# Shaping a minibinder against an EndoU-like nuclease fold

The surface this binder covers includes a loop bearing lysine and leucine side chains, neighbouring strands, and helical segments rich in polar and basic residues. It belongs to a Phage-Barnase-EndoU-ColicinE5/D-RelE like nuclease 3 domain-containing protein.

Target sequence: MEFATVAKPGAISKVTGVDVRGFRHAVSNQSISHTLKRHGNPKVEAPRGQIAVTPKDFEKLPQIVRLGTVHAPEPHKSLLPRFVIKAEIDGIGYHYVGDVKAGKRRLDMVSLRMKKGSW

Starting binder, a helical minibinder of 94 residues: SILERIRELFGLDDPQDQRAVLRQIARFLREVQANGGSREAARAAVADYVEDSNDPDSLRRLLEFVVEQAFEEGFDAVFRRIEANEEALARLEQ

Predicted structure:
Amino acid sequence: MEFATVAKPGAISKVTGVDVRGFRHAVSNQSISHTLKRHGNPKVEAPRGQIAVTPKDFEKLPQIVRLGTVHAPEPHKSLLPRFVIKAEIDGIGYHYVGDVKAGKRRLDMVSLRMKKGSW
Amino acid sequence: SILERIRELFGLDDPQDQRAVLRQIARFLREVQANGGSREAARAAVADYVEDSNDPDSLRRLLEFVVEQAFEEGFDAVFRRIEANEEALARLEQ
Repeated sequence: MEFATVAKPGAISKVTGVDVRGFRHAVSNQSISHTLKRHGNPKVEAPRGQIAVTPKDFEKLPQIVRLGTVHAPEPHKSLLPRFVIKAEIDGIGYHYVGDVKAGKRRLDMVSLRMKKGSW
Repeated sequence: SILERIRELFGLDDPQDQRAVLRQIARFLREVQANGGSREAARAAVADYVEDSNDPDSLRRLLEFVVEQAFEEGFDAVFRRIEANEEALARLEQ
């Protein structure tokens, strides 16, 4: 499901090496399920200093990608070029990971993490 | 073929996306070689690559297929095939 047009194409293009002007941000049921499986259990996230992600939190995705700052990912083994968006909304810090599907002109969410304060 | 597996497992049928995956496969194989080129090094590298994947089963299947090709045919043969595939895809991207 596409949910926004890229708000910061220059910054994403810089960290990924792909010209992403006009690309669409999207999220899938698979990436939602992956995020909830990995980051949705409060008993797992609280020791990490993080807040468990719930299905309602994905309603913030348009704000996260519009307002957040773009960062290079940590060293990674993903199949596709990757970027990070960090946003703070109402005291909650979001760490959003995306992949670039250049042939689809699409920026797909990989995962989302949350904590109090900034990432 | 490696390209058929990329298409079948990930639905990536555009040349640009397929080339990105081929580059990562080459990096993966070089990592296996750098760590001794053994089946144990390959298993460790596969585990490392799938750890944070949002489709670990498909990625494992792809990387294990590539590893088997490298042990059956030799790493250099697989690298040459990857290079040939990248060149062919570059012409399609145009």

All structures and outcomes here come from computation rather than experiment. Each candidate is made from, and compared with, the best design so far, called the incumbent. Residues belong to the binder unless marked as the target's.

## The second and third helices and flanking loops

Gln24, in helix 2, touches target Ser78 and Leu79 and hydrogen-bonds to the serine's backbone, while Glu51, in helix 3, bonds through its own backbone to target Arg38. What happens when Q24N and E51D shorten both side chains?

Predicted affinity rises sharply, and this candidate becomes the incumbent. Asn24 bonds to the backbone of target Leu79, and Asp51 adds a salt bridge to target Arg38. The shorter chains may position their polar groups better, though neither mutation can be credited separately.

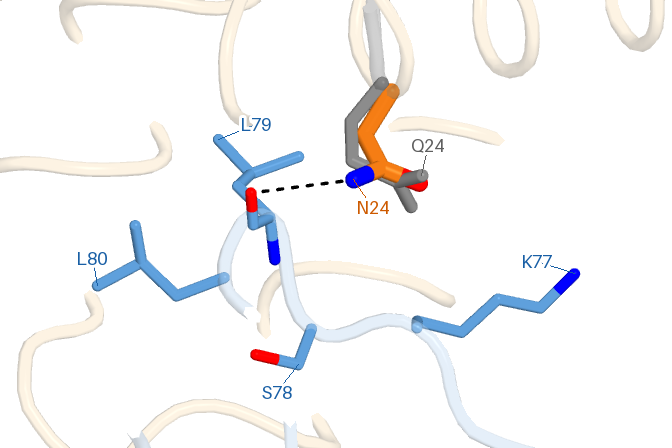
Q24N, with the old side chain in gray, the new one in orange, and target Lys77, Ser78, Leu79 and Leu80 in blue. These views use one predicted model apiece and draw its polar contacts as dashes; the text counts only contacts that most of the models share.

Glu31, in helix 2, forms a salt bridge with target Lys77, and loop residue Asn54 rests against target His34 and Val110. How do the aromatic replacements E31W and N54Y fare?

They rank far worse. Trp31 finds no lasting partner, and Tyr54 keeps only target Val110. The lost charge pair and the added bulk could both contribute.

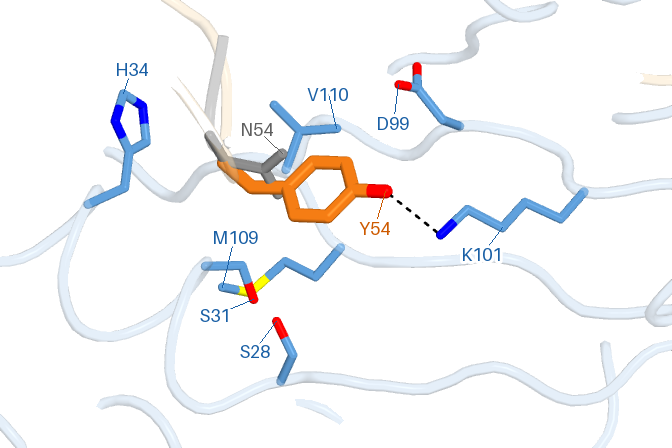
N54Y amid target residues including Ser31, His34 and Val110.

Leu12, in the loop after helix 1, lies against target Leu80 and Lys101. What does the larger hydrophobic surface of L12W do?

It is expected to reduce affinity greatly, and the binder can no longer be placed reliably on the target. The rigid indole probably needs more room than leucine occupies.

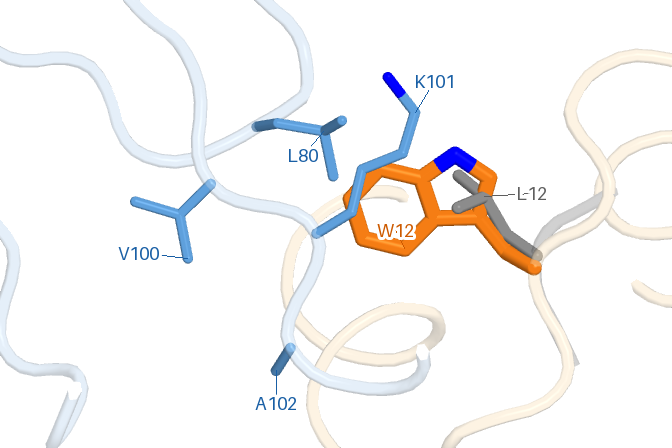
L12W laid onto the incumbent's pose, beside target Leu80, Val100, Lys101 and Ala102.

Asp17, early in helix 2, contacts target Lys101 and Ala102 and hydrogen-bonds to the backbone of target Ala102 and Gly103. How does D17Y compare?

This candidate ranks far worse, with no dependable binding arrangement. A small carboxylate is well suited to accepting hydrogen bonds from backbone amides, and tyrosine presumably cannot reproduce that geometry.

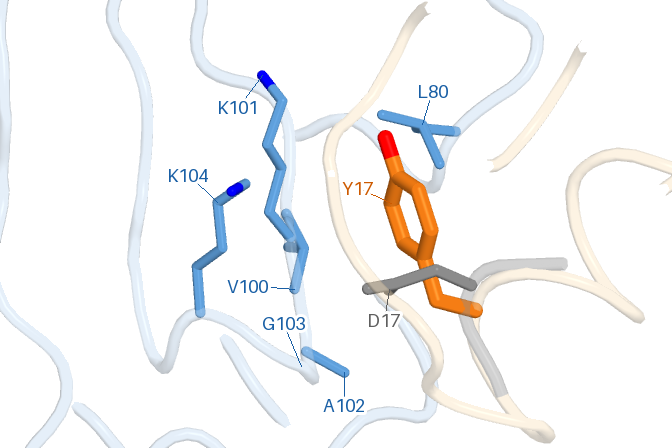
D17Y superimposed on the incumbent's pose, with target Leu80 and Val100 through Lys104.

Asn54 still sits against target His34 and Val110. What if N54A trims it to a methyl group?

Predicted affinity rises, and the mutation is carried forward. Ala54 retains those partners and adds target Ser31, although Asp48 loses its salt bridge to target Lys77. Alanine may settle closer without the cost of stripping water from an amide.

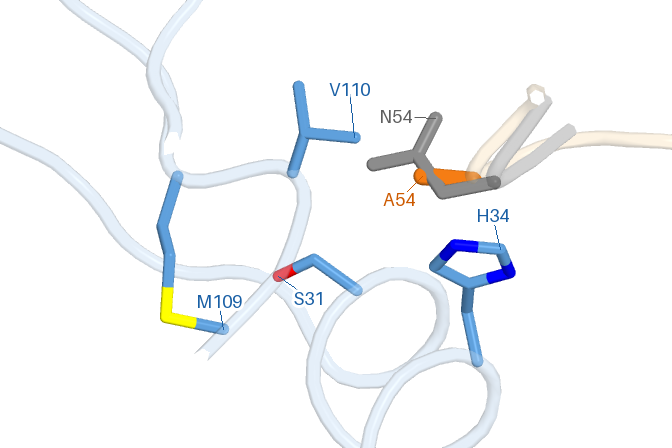
N54A beside target Ser31, His34, Met109 and Val110.

## Around target His76 and Lys77

Arg27 reaches from helix 2 to hydrogen-bond with the backbone of target His76. What follows when R27G removes the side chain?

The candidate ranks far worse. Gly27 makes no persistent contact, and hydrogen bonds from Gly11 to target Lys104 and from Asp52 to target Lys77 also disappear. Besides giving up arginine's bond, flexible glycine may destabilize the helix.

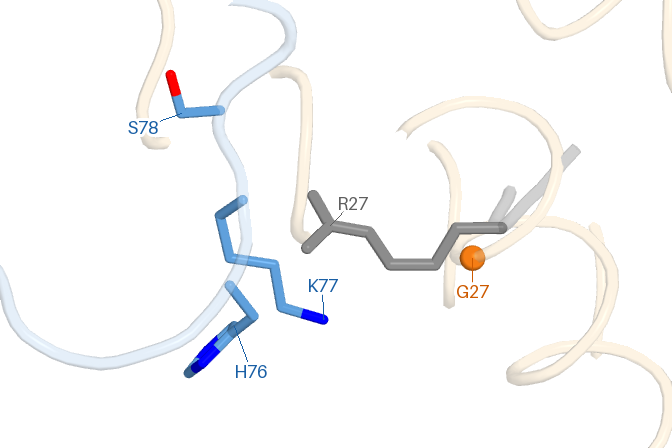
R27G opposite target His76, Lys77 and Ser78.

Asp52, in helix 3, touches target Lys77, bonds to its backbone and forms a salt bridge with target Arg82. How does D52L, similar in shape but nonpolar, perform?

Predicted affinity falls. Leu52 still touches the lysine and bonds to the arginine through its own backbone, but the salt bridge and the bond to the lysine are gone. Shape alone seems a poor substitute for charge between these basic residues.

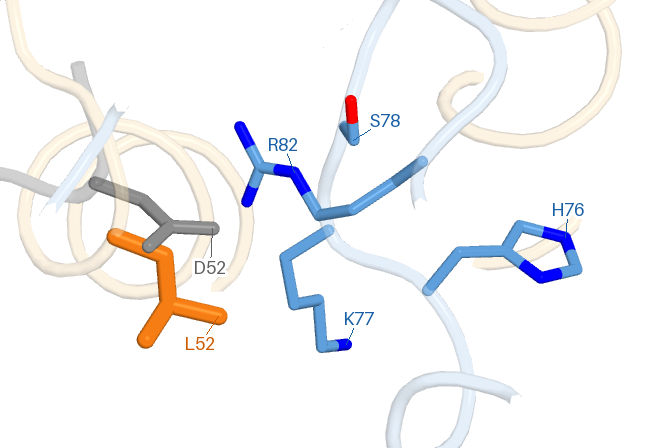
D52L with target His76, Lys77, Ser78 and Arg82.

Glu31 pairs with target Lys77. What is the effect of reversing its charge with E31K?

The mutation is expected to reduce affinity. Lys31 puts a positive charge near the target lysine, and repulsion probably contributes, even though Asp48 regains its salt bridge there.

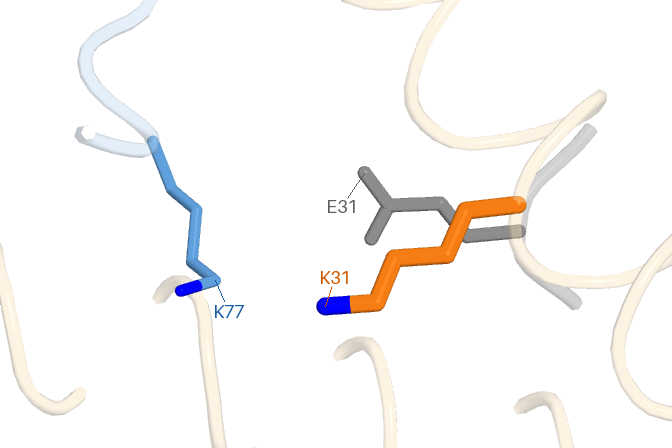
E31K next to target Lys77.

Asn24 touches target Leu79 and bonds to its backbone, while Glu31 holds target Lys77. Where does a candidate combining N24H and E31A land?

It ranks far worse, and its position on the target is uncertain. Alanine cannot form the salt bridge and histidine may not match asparagine's bonding geometry, but their effects cannot be separated.

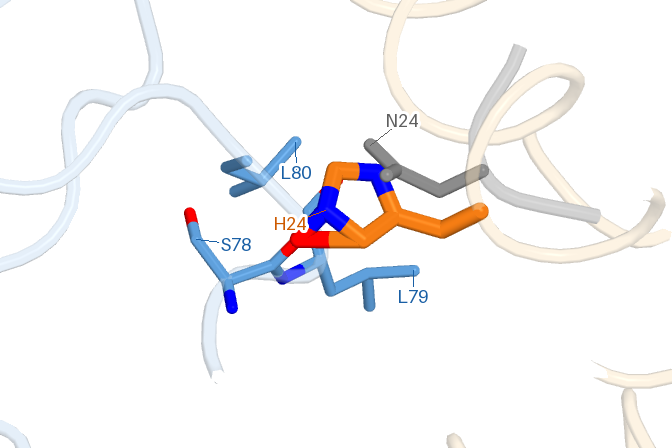
N24H alongside target Ser78, Leu79 and Leu80.

## The side chains surrounding target Leu79

Val21, in helix 2, meets target Leu79 through both side-chain contact and a hydrogen bond between backbones. What comes of enlarging it with V21F?

Predicted affinity falls steeply, and no convincing complex emerges. The phenyl ring may take up space that the target leucine needs.

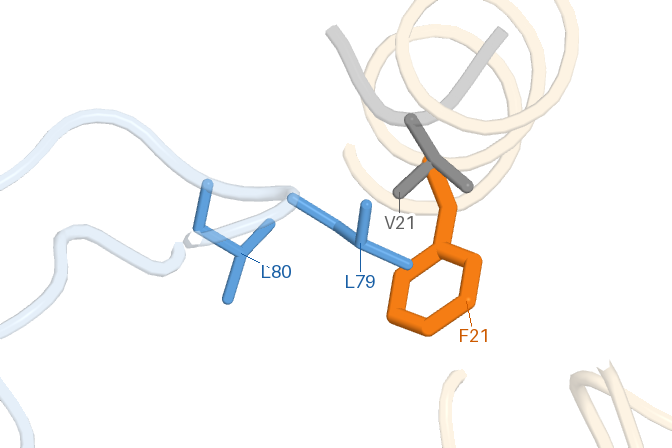
V21F near target Leu79 and Leu80.

Ala20, in helix 2, only grazes target Leu79, Leu80 and Pro81, while Tyr49, in helix 3, leans on target Lys77 and Leu79. What do A20T and Y49F do together?

The pair ranks far worse. Thr20 contacts target Leu80 and Phe49 adds target Ser78, but Gly11, Leu12 and Arg27 each lose an interaction. Extra bulk at position 20 or the missing tyrosine hydroxyl may shift how the binder sits.

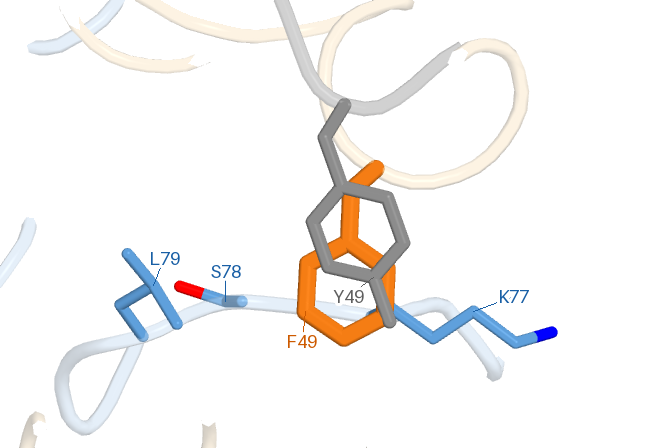
Y49F with target Lys77, Ser78 and Leu79.

Leu59 touches target Leu79 from helix 4. How does the shorter side chain of L59V fare?

It is expected to enhance affinity, and this candidate takes over as incumbent. Val59 keeps the contact, while Ala20 now meets target Pro81 and Asp48 meets target Lys77. The smaller residue perhaps lets the target loop seat more closely.

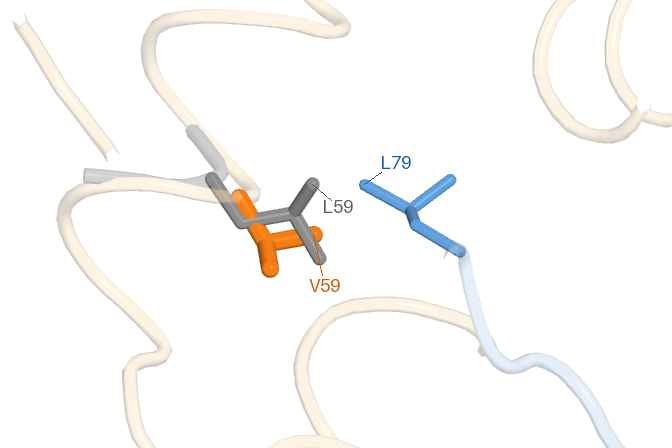
L59V beside target Leu79.

Leu63, a turn further along helix 4, makes only glancing contact with target Leu79. What happens when L63R introduces a charge?

Predicted affinity falls a long way. Arg63 merely brushes target Lys77 and Leu79, and losses elsewhere include the bond from Asn24 to the target Leu79 backbone. A long, charged side chain may disturb the binder's own packing behind the interface.

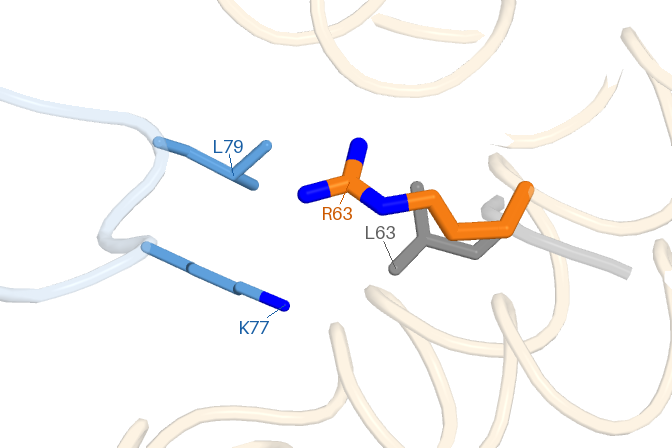
L63R with target Lys77 and Leu79.

## The second helix and the loop after the third

Asn24 now bonds to the backbone of target Ser78 and Leu79, whereas loop residue Asp55 scarcely reaches target Gln30. What results from N24Y with D55Y?

The candidate ranks worse. Tyr24 lies along target Lys77, Ser78 and Leu79 without those backbone bonds, while Tyr55 touches target Leu79 and hydrogen-bonds to target Asp99 and Lys101. The new contacts may not repay the loss of asparagine's bonds, although either mutation could be responsible.

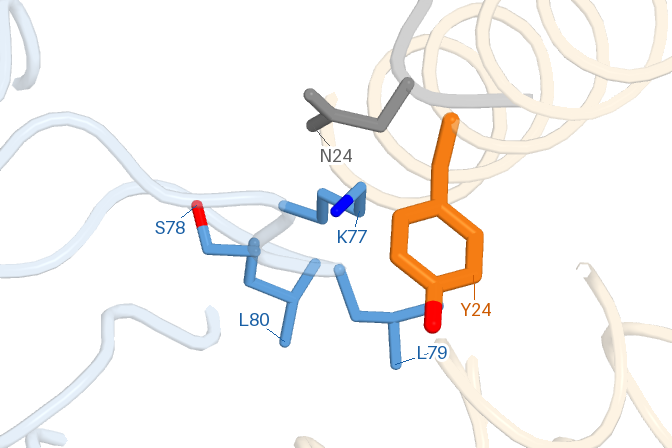
N24Y against target Lys77 through Leu80.

Ala54 nestles against target Ser31, His34 and Val110. How does A54R change the picture?

Predicted affinity falls, even though Arg54 keeps these contacts and forms salt bridges with target Asp99 and Asp108. It also approaches the positive charge of target Lys101, and Gly11 loses its bond to target Lys104. Repulsion and bulk plausibly outweigh the new charge pairs.

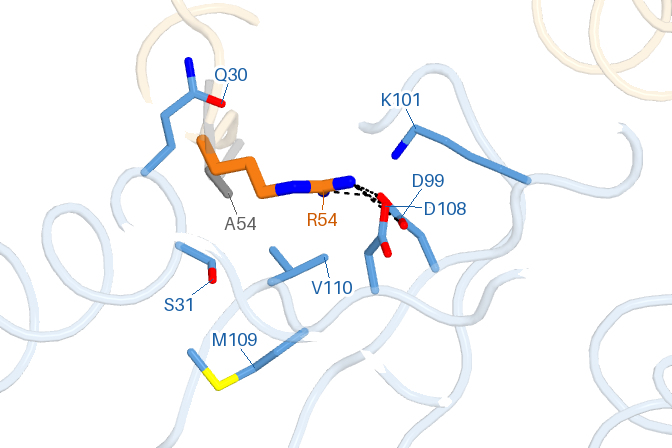
A54R among target residues including Ser31, Asp99, Lys101, Asp108 and Val110.

Asp17 bonds to the backbone of target Ala102 and Gly103, and Ala54 remains against target Ser31, His34 and Val110. What if D17E and A54Y enlarge both?

The combination ranks far worse and yields no trustworthy placement. Glutamate may overshoot the backbone amides and tyrosine may crowd its site. Both ideas fit the other variants at these positions, but neither is isolated here.

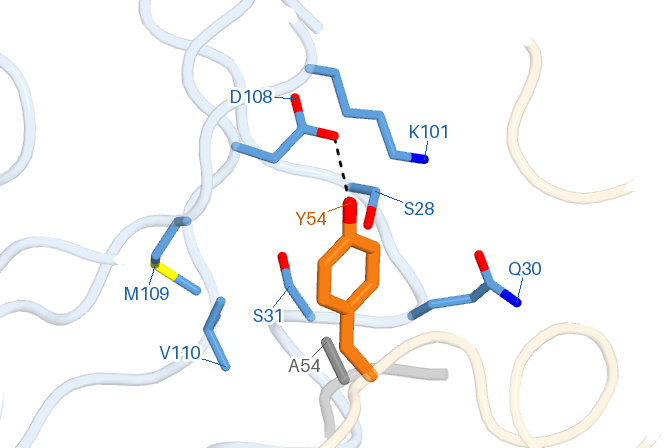
A54Y with target residues including Gln30, Ser31, Lys101 and Val110.

## The interface as a whole

The best design carries Q24N, E51D, N54A and L59V. It ranks far better than the start, and its interface is predicted with confidence.

Final sequence: SILERIRELFGLDDPQDQRAVLRNIARFLREVQANGGSREAARAAVADYVDDSADPDSVRRLLEFVVEQAFEEGFDAVFRRIEANEEALARLEQ

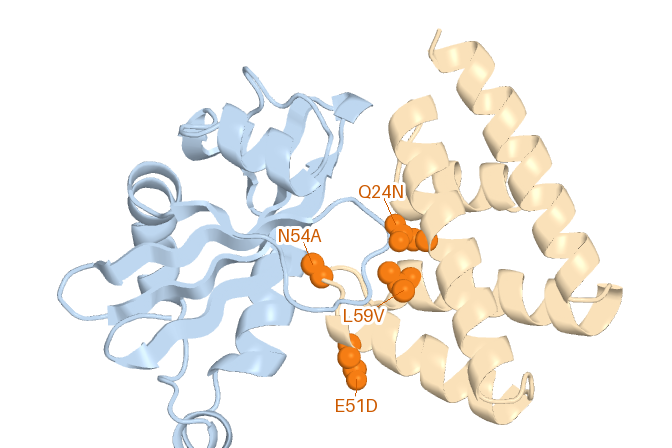
The final complex, with the target in pale blue, the binder in pale orange, and the side chains changed by Q24N, E51D, N54A and L59V as orange spheres.

The predictions favor a binder that surrounds target Leu79 with Tyr49 and modest hydrophobic side chains, Val21 and Val59, while keeping nearby Leu63 nonpolar. Leucine at position 12 suits target Leu80 and Lys101, and a small alanine at 54 suits the patch formed by target Ser31, His34 and Val110.

They also favor polar side chains that reach the target's backbone: Asp17 for target Ala102 and Gly103, Asn24 for target Ser78 and Leu79, and Arg27 for target His76. Acidic residues at 31 and 52 complement target Lys77 and Arg82. The role of Asp51 is less certain, since it arrives together with Asn24 and its salt bridge is not among the final contacts.

The changes to avoid, according to these predictions, are large aromatics at 12, 17 and 21, bulk at 54, glycine at 27, loss of the acid at 52, and positive charge at 31 or 63. Candidates that gain local contacts can still rank worse, so judge each mutation by what happens across the whole interface.